# Substitutions in an antibody Fv against a bacterial DNA-binding protein

The target is a bacterial DNA-binding protein: MTKADVVNIIANATGLTKVETEAVVNGFISTIRDALKEGNGIEIRGFGTFKVREKRPRVARNPRTGEKVNIPNKFVPIFKPSKELKNLVDNQHKRL

The starting Fv, with heavy and light chains each numbered sequentially: VH: QVQLQESGPGLVKPSQTLSLTCSFSGFSDPSSWYAEGWIRQPSGKGLEWLAYIGFLDRKRYNPSLKSRLTISKDTSKNQVSLKITSVTAADTAVYFCARSELMVIKYWGQGTLVTVSS VL: DIQMTQSTSSLSASVGDRVTITCRASQRVGYQLAWYQQKPGKAVKLLIYYVSWLYSGVPSRFSGSGSGTDYTLTISSLQQEDFATYFCQQSLLGLYTFGQGTKLEIK

Backbone model:
Amino acid sequence: MTKADVVNIIANATGLTKVETEAVVNGFISTIRDALKEGNGIEIRGFGTFKVREKRPRVARNPRTGEKVNIPNKFVPIFKPSKELKNLVDNQHKRL
Amino acid sequence: QVQLQESGPGLVKPSQTLSLTCSFSGFSDPSSWYAEGWIRQPSGKGLEWLAYIGFLDRKRYNPSLKSRLTISKDTSKNQVSLKITSVTAADTAVYFCARSELMVIKYWGQGTLVTVSS
Amino acid sequence: DIQMTQSTSSLSASVGDRVTITCRASQRVGYQLAWYQQKPGKAVKLLIYYVSWLYSGVPSRFSGSGSGTDYTLTISSLQQEDFATYFCQQSLLGLYTFGQGTKLEIK
Repeated sequence: MTKADVVNIIANATGLTKVETEAVVNGFISTIRDALKEGNGIEIRGFGTFKVREKRPRVARNPRTGEKVNIPNKFVPIFKPSKELKNLVDNQHKRL
Repeated sequence: QVQLQESGPGLVKPSQTLSLTCSFSGFSDPSSWYAEGWIRQPSGKGLEWLAYIGFLDRKRYNPSLKSRLTISKDTSKNQVSLKITSVTAADTAVYFCARSELMVIKYWGQGTLVTVSS
Repeated sequence: DIQMTQSTSSLSASVGDRVTITCRASQRVGYQLAWYQQKPGKAVKLLIYYVSWLYSGVPSRFSGSGSGTDYTLTISSLQQEDFATYFCQQSLLGLYTFGQGTKLEIK
């Protein structure tokens, strides 16, 4: 299932046009992207939090050669699911 | 938990107005993308969608029956009602209330039989 | 104006059989296709929505698929409790239309 499919489902349910629905969905995605780019978080209650996490620089070994490799710091976007979402998914799959 | 309870007259005379009410309770999801409505099934026949009332009180009716149908909502009582005017024997059926989310009918009542007979 | 046709009104099968029930739409409905199960004297149950997504609590022996205007419900190994009537349903453009139903009976 793609973004285009999600747009179609929502448009059918709401009665909004496909163009209007796509603009809203794209606006939502762009807001999250811009927040993460600036290092800000977005909390959606009952769903989860979008935020940026720093992975600190470290030294590791190449598993083939054993040589030291310097791994620089890295900033990554993450999604931290809410407890409600985690429980919903776990409970649903335990019933299957 | 989730409960859908139909209430109807059981027996209606031809040419009169059939009125149905459904009470909805036990829903904890704050979703605004739901609709509540009615489907019927004549004895030994298939399912026929009648009407729903949804997001921002948008109403939709089966086009073949639209001139005879009125759906309404009482938010204070969590009730949805359907009226069918000028009934005939063809309106004899089991009437189900239902709730959908994003146009997927997830919840069905047990149904109430309405007979149109003199 | 979208018509849903279940050309087979009744189907006989034995426990353990693989059963396929078909539904044809008069035009493409995209993901707006669901399957329901009805047993006599029982509430209708959702089985499959968005063509192939299994609803909560439905056994994994049920599956759905679609191509173009042709949609299918498959039961991989029929169980005693699966003898019922099955309806397909479309929800395109804010309207609902059901197929006529296919009754699955004990052979």

All structures and binding outcomes here are computed predictions, not measurements.

## Light Y to R at position 31 and Q to H at position 32

This mutant replaces two neighbors in CDR-L1, light Y31 and Q32. The starting design cannot be placed reliably on the target, so what they touch is unknown.

The predicted outcome for engagement of the target is a loss, and the starting design stays as the parent sequence. The mutant's placement is just as uncertain, leaving no contacts to explain the result.

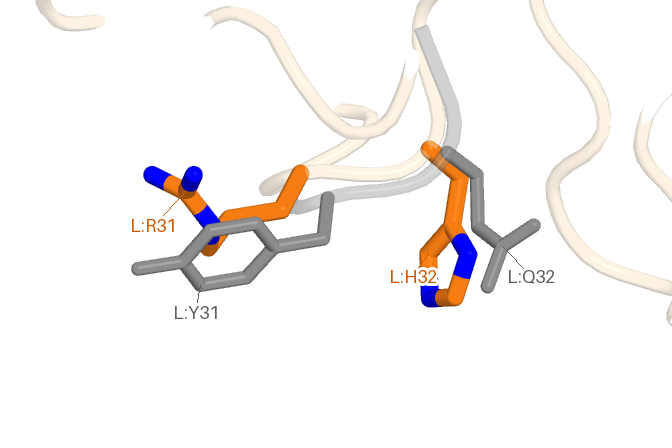
Light Y to R at position 31 and Q to H at position 32, with the old binder laid onto the new pose, old side chains gray, new ones orange and no target residue (otherwise blue) near enough to draw. The close-ups each come from a single predicted structure, whose polar contacts are dashed; the text goes by what most predictions agree on, which may be fewer bonds.

## Heavy R to A at position 58 and light Y to W at position 50

Heavy R58 in CDR-H2 gives up its charge and length, while light Y50 in CDR-L2 gets a larger ring system. Neither old residue has known partners.

The variant is predicted to bind more weakly than the parent sequence, and is dropped. Its binding mode is unresolved, and the effects of the two substitutions cannot be separated.

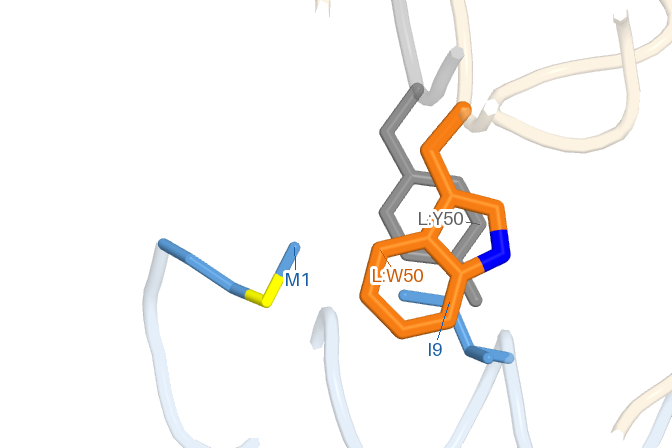
Light Y to W at position 50, with target M1 and I9.

## Light Q to Y at position 32 and Y to F at position 50

Two changes are made to the light chain: Q32 trades its amide for an aromatic ring, and Y50 loses its hydroxyl. Their original contacts are unknown.

The computed outcome for binding is a decline, so the parent sequence stands. There is again no dependable pose to show why.

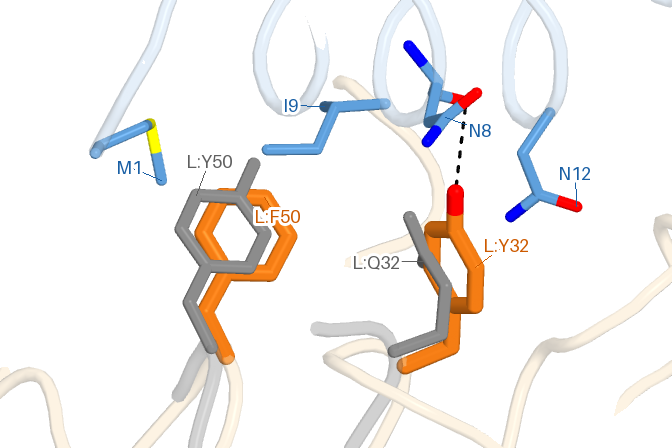
Light Q to Y at position 32 and Y to F at position 50, with target M1, N8, I9 and N12.

## Heavy L to F at position 102 and light W to I at position 53

Heavy L102 in CDR-H3 becomes aromatic, while light W53 in CDR-L2 becomes smaller and aliphatic. No target contacts can be assigned to either old residue.

Judged against the parent sequence, the pair confers diminished predicted binding and is set aside. The modelled complex is too uncertain to implicate either position.

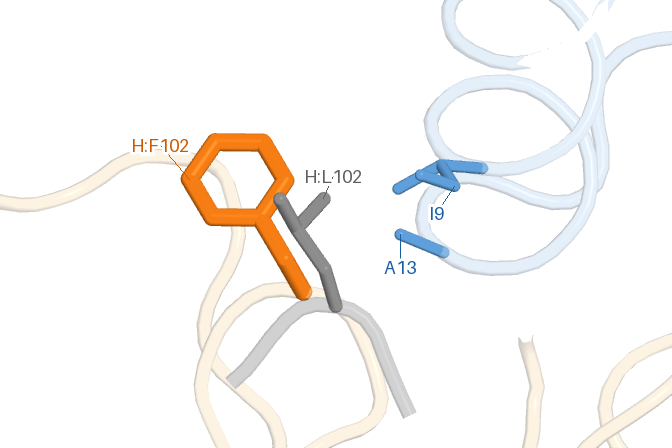
Heavy L to F at position 102, with target I9 and A13.

## Light Y to F at positions 31 and 50

Light Y31 and Y50, whose partners are undetermined, each lose a hydroxyl and keep a ring.

This makes predicted binding about the same, and the parent sequence is retained. The result hints that neither hydroxyl matters much in this background, though the pose remains unreliable. Since light F50 is tolerated here, light Y32 becomes the likelier culprit in the earlier mutant that combined them.

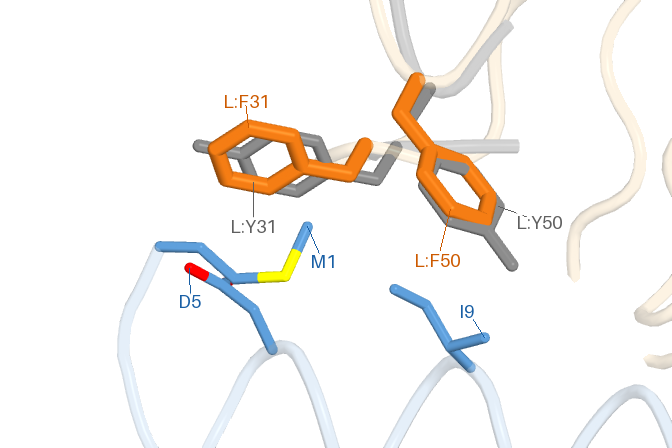
Light Y to F at positions 31 and 50, with target M1, D5 and I9.

## Heavy R to L at position 58 and light G to H at position 94

Here heavy R58 becomes neutral and hydrophobic, and light G94 in CDR-L3 acquires a side chain. What either touches beforehand is unclear.

For this pair, predicted binding holds, and the parent sequence is unchanged. The Fv still has no settled placement, so this tolerance says little about the interface.

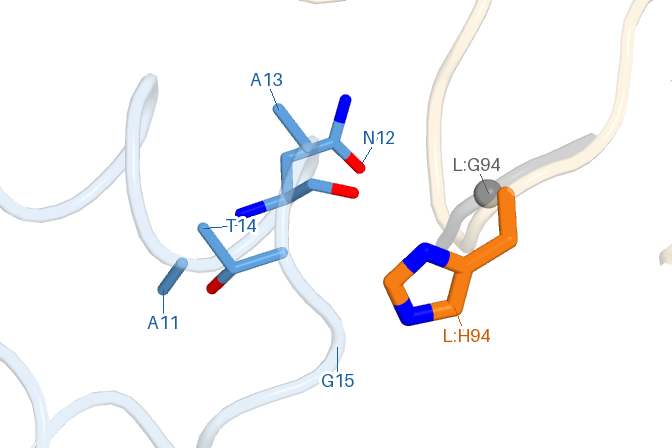
Light G to H at position 94, with target A11, N12, A13, T14 and G15.

## Heavy L to F at position 102

Heavy L102, still without assigned contacts, is now replaced by phenylalanine on its own.

The modelled outcome for target engagement is a loss, so leucine stays. This substitution alone is enough to hurt, and may account for some of the earlier decline alongside light I53. A larger, rigid ring may fit less well than a branched chain, but there is no trustworthy structure to confirm it.

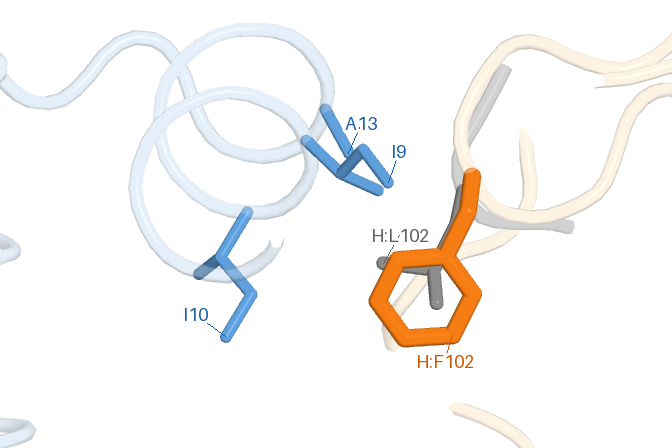
Heavy L to F at position 102, with target I9, I10 and A13.

## Heavy S to Y at position 31

Heavy S31 in CDR-H1, a small polar residue with no established partner, becomes a much longer tyrosine.

The variant is expected to bind more strongly than the parent sequence, and takes its place. The complex now has a credible pose, with heavy Y31 resting against target I44 and hydrogen bonding to the backbone of target R45. Tyrosine probably suits this spot because it can both cover a hydrophobic strand residue and reach a nearby backbone group, which serine is too small to do.

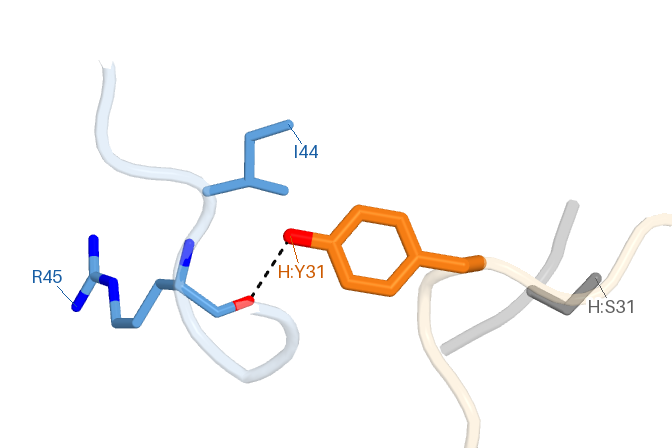
Heavy S to Y at position 31, with target I44 and R45.

## Heavy W to L at position 33 and G to N at position 54

Two changes are made to the heavy chain. W33 in CDR-H1, which lies against target T14, shrinks to leucine. G54 in CDR-H2, which has no consistent target contact, becomes asparagine.

The predicted outcome for binding is an improvement, and both substitutions enter the parent sequence. Heavy L33 only grazes target I10, A13 and T14, while heavy N54 hydrogen bonds to the backbone of target A13 and T14. Elsewhere, heavy M103 gains packing against target N12, light Q32 loses its packing there, and heavy R58 loses a hydrogen bond to the target T14 backbone.

Target A13 and T14 lie at the end of a helix, where backbone groups often lack partners, so an amide is a plausible fit. The smaller leucine may also let the loops resettle, and neither substitution can take sole credit.

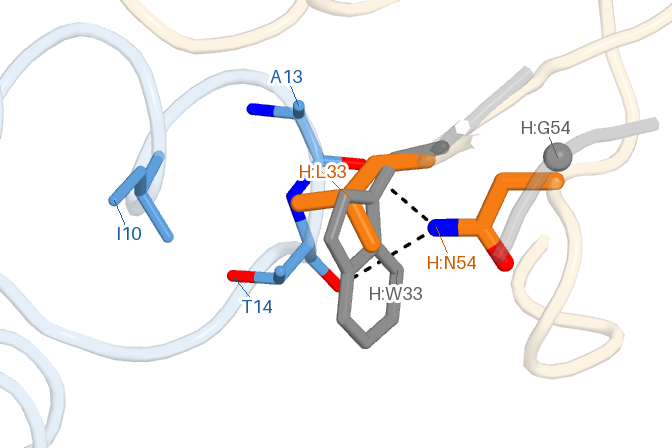
Heavy W to L at position 33 and G to N at position 54, with target I10, A13 and T14.

## Light L to Y at position 92 and L to T at position 93

This mutant replaces two CDR-L3 leucines. Light L92 just brushes target N12, and light L93 hydrogen bonds to that residue through its own backbone.

Judged against the parent sequence, the pair confers improved predicted binding and is carried forward. Light Y92 packs against target N8 and makes a backbone hydrogen bond to target N12, which light T93 only skims. Light Q32 gains hydrogen bonds to target N8 and N12, and the light S91 backbone gains one to target N12.

The likely benefit is a fuller polar network around these two asparagines, which sit a turn apart on one face of the helix. Which substitution brings that about is unresolved.

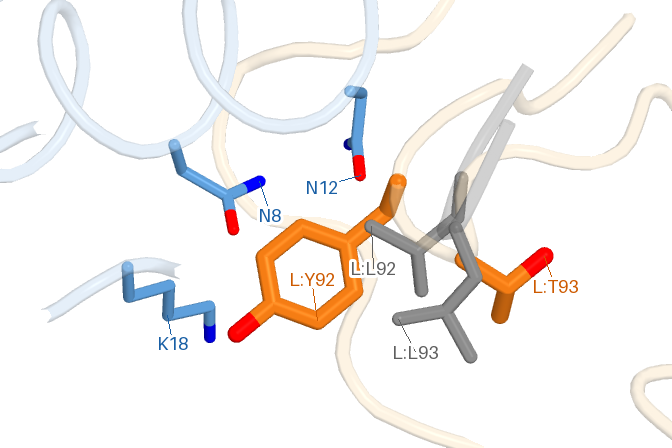
Light L to Y at position 92 and L to T at position 93, with target N8, N12 and K18.

## Heavy F to Y at position 55 and light Y to N at position 92

Heavy F55 in CDR-H2, which sits against target T14, gains a hydroxyl. Light Y92, which contacts target N8 and N12, becomes asparagine.

These substitutions make computed binding no different to speak of, and are not kept. Heavy Y55 still covers target T14. Light N92 loses the packing against target N8 but retains the backbone hydrogen bond to target N12, suggesting that the main chain matters more here than the ring.

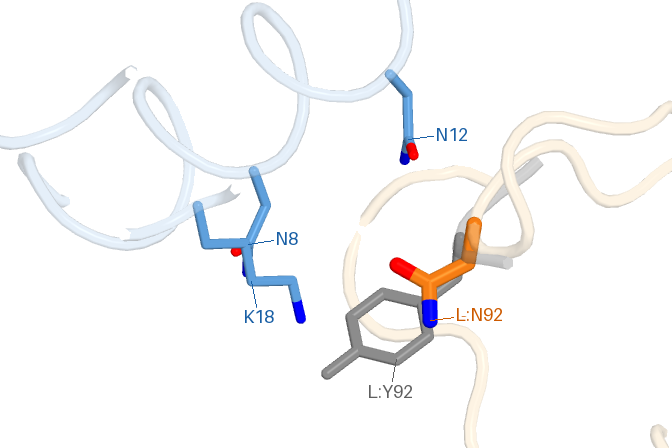
Light Y to N at position 92, with target N8, N12 and K18.

## Light S to T at position 56 and T to S at position 93

Light S56 in CDR-L2, hydrogen bonded to target Q92, gains a methyl group. Light T93, in marginal contact with target N12, loses one.

With this exchange, modelled binding holds, and the parent sequence stays. Light T56 keeps the hydrogen bond and adds packing against target Q92, while light S93 remains at the fringe of target N12. Both changes are probably too conservative to matter much.

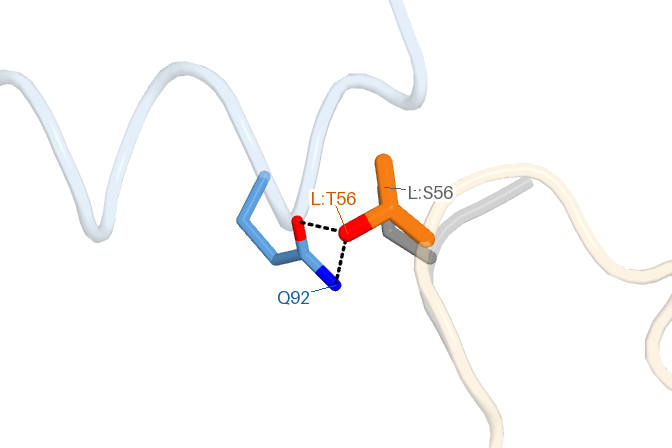
Light S to T at position 56, with target Q92.

## Light G to S at position 30 and W to Y at position 53

Light G30 in CDR-L1 has no persistent target contact and becomes serine. Light W53 leans on target M1 and becomes tyrosine.

The predicted outcome for engagement is essentially no change, so neither is adopted. Light S30 adds a hydrogen bond to target D5, but light Y53 hardly reaches target M1. The gain and loss may cancel, or both may be minor.

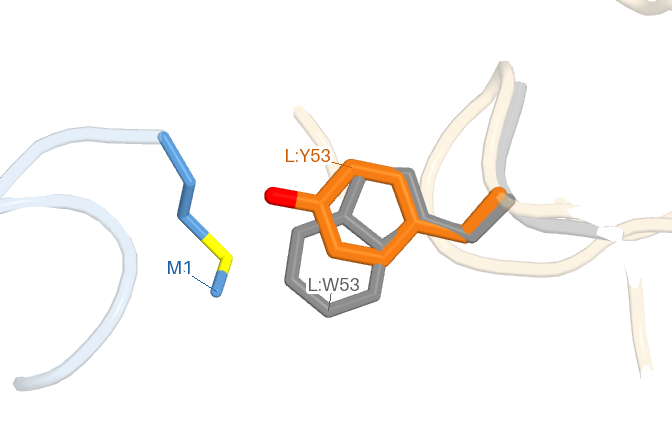
Light W to Y at position 53, with target M1.

## Heavy E to D at position 101 and light Y to I at position 31

Heavy E101 in CDR-H3, with no stable target partner, is shortened. Light Y31, packed against target M1 and D5, becomes isoleucine.

The variant is expected to bind on par with the parent sequence, which is retained. Heavy D101 also lacks a steady contact, and light I31 covers the same target residues as tyrosine, so a ring seems unnecessary there. The light Y92 backbone gains a hydrogen bond to target N8 as light Q32 loses one to target N12, possibly an even trade.

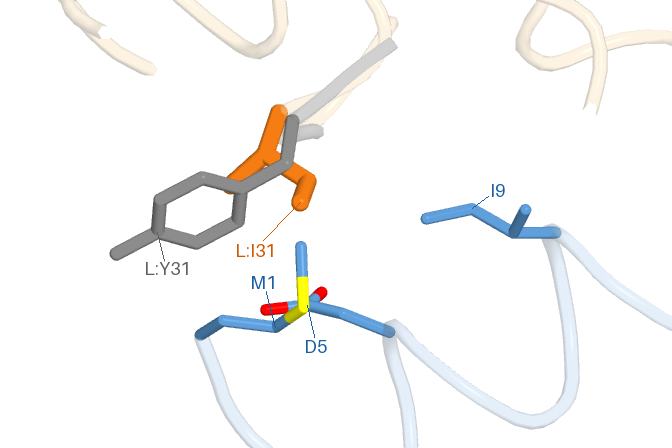
Light Y to I at position 31, with target M1, D5 and I9.

## Heavy M to F at position 103 and light G to S at position 30

A change is made to each chain. Heavy M103 in CDR-H3, which lies across target N12 and A13, becomes phenylalanine. Light G30, lacking a regular contact, becomes serine.

The computed outcome for binding is a decline, and the mutant is discarded. Heavy F103 meets the same target residues, and light S30 again bonds to target D5, so the contacts alone do not explain it. Because light S30 is tolerated in another pairing, suspicion falls on the rigid phenylalanine, which may follow the helix surface less well than flexible methionine.

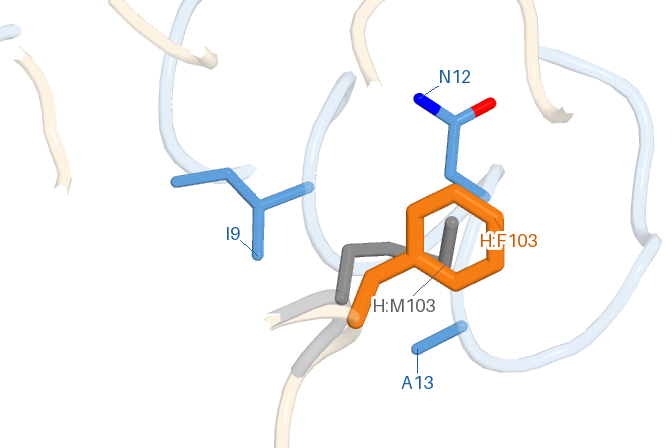
Heavy M to F at position 103, with target I9, N12 and A13.

## Heavy R to L at position 58

Heavy R58, now hydrogen bonded to the backbone of target G15, is replaced by leucine alone.

Judged against the parent sequence, this confers no appreciable change in predicted binding, and arginine stays. Heavy L58 loses the bond and makes only glancing contact with target T14 and G15. That bond probably contributes little, perhaps because water can readily replace it.

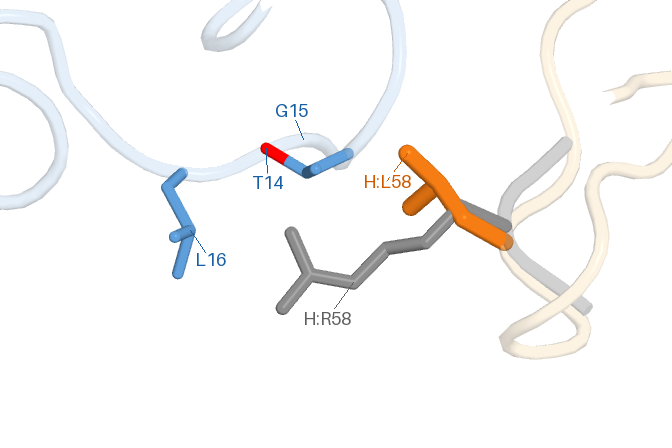
Heavy R to L at position 58, with target T14, G15 and L16.

## The best design and what the predictions favor

The top-ranked design carries heavy Y31, L33 and N54 with light Y92 and T93, and is predicted to bind far better than the start: VH: QVQLQESGPGLVKPSQTLSLTCSFSGFSDPYSLYAEGWIRQPSGKGLEWLAYINFLDRKRYNPSLKSRLTISKDTSKNQVSLKITSVTAADTAVYFCARSELMVIKYWGQGTLVTVSS VL: DIQMTQSTSSLSASVGDRVTITCRASQRVGYQLAWYQQKPGKAVKLLIYYVSWLYSGVPSRFSGSGSGTDYTLTISSLQQEDFATYFCQQSYTGLYTFGQGTKLEIK

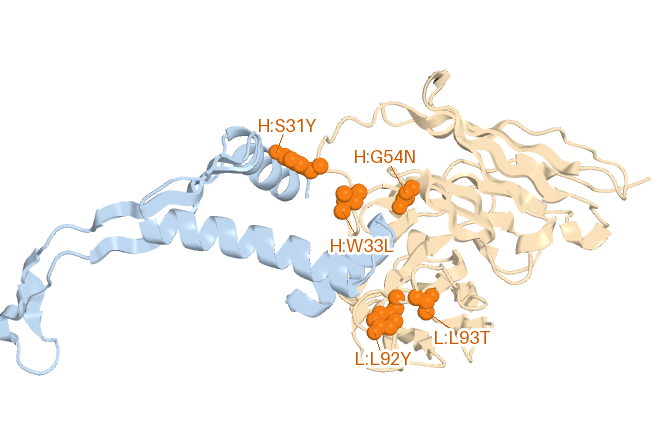
The whole final complex, with the target pale blue, the binder pale orange and side chains that differ from the start as orange spheres.

The predictions favor a binder that follows the target helix from D5 to T14 and also reaches the strand at target I44. Tyrosine at heavy 31 provides that reach and is the only substitution predicted to help on its own. At the helix end, the favored pairing is leucine at heavy 33 with a backbone-binding amide at heavy 54, while hydrophobic heavy F55 and L56 cover target T14.

Along the helix, target N8 and N12 are served by a polar network from the light Q32 amide and the backbone of light 91 and 92, which appears when light Y92 and T93 are introduced together. Aliphatic heavy L102 against target I9 and flexible heavy M103 against target N12 and A13 supply packing. Light Y31, Y50 and W53 surround target M1, where bulky, uncharged side chains look suitable.

The predictions argue against phenylalanine at heavy 102 and, less certainly, against aromatic rings at heavy 103 and light 32. Arginine at light 31, tryptophan at light 50, isoleucine at light 53 and alanine at heavy 58 appear only in losing pairs, so they merit caution. Added contacts at target D5 or Q92 come with no evident gain in predicted binding.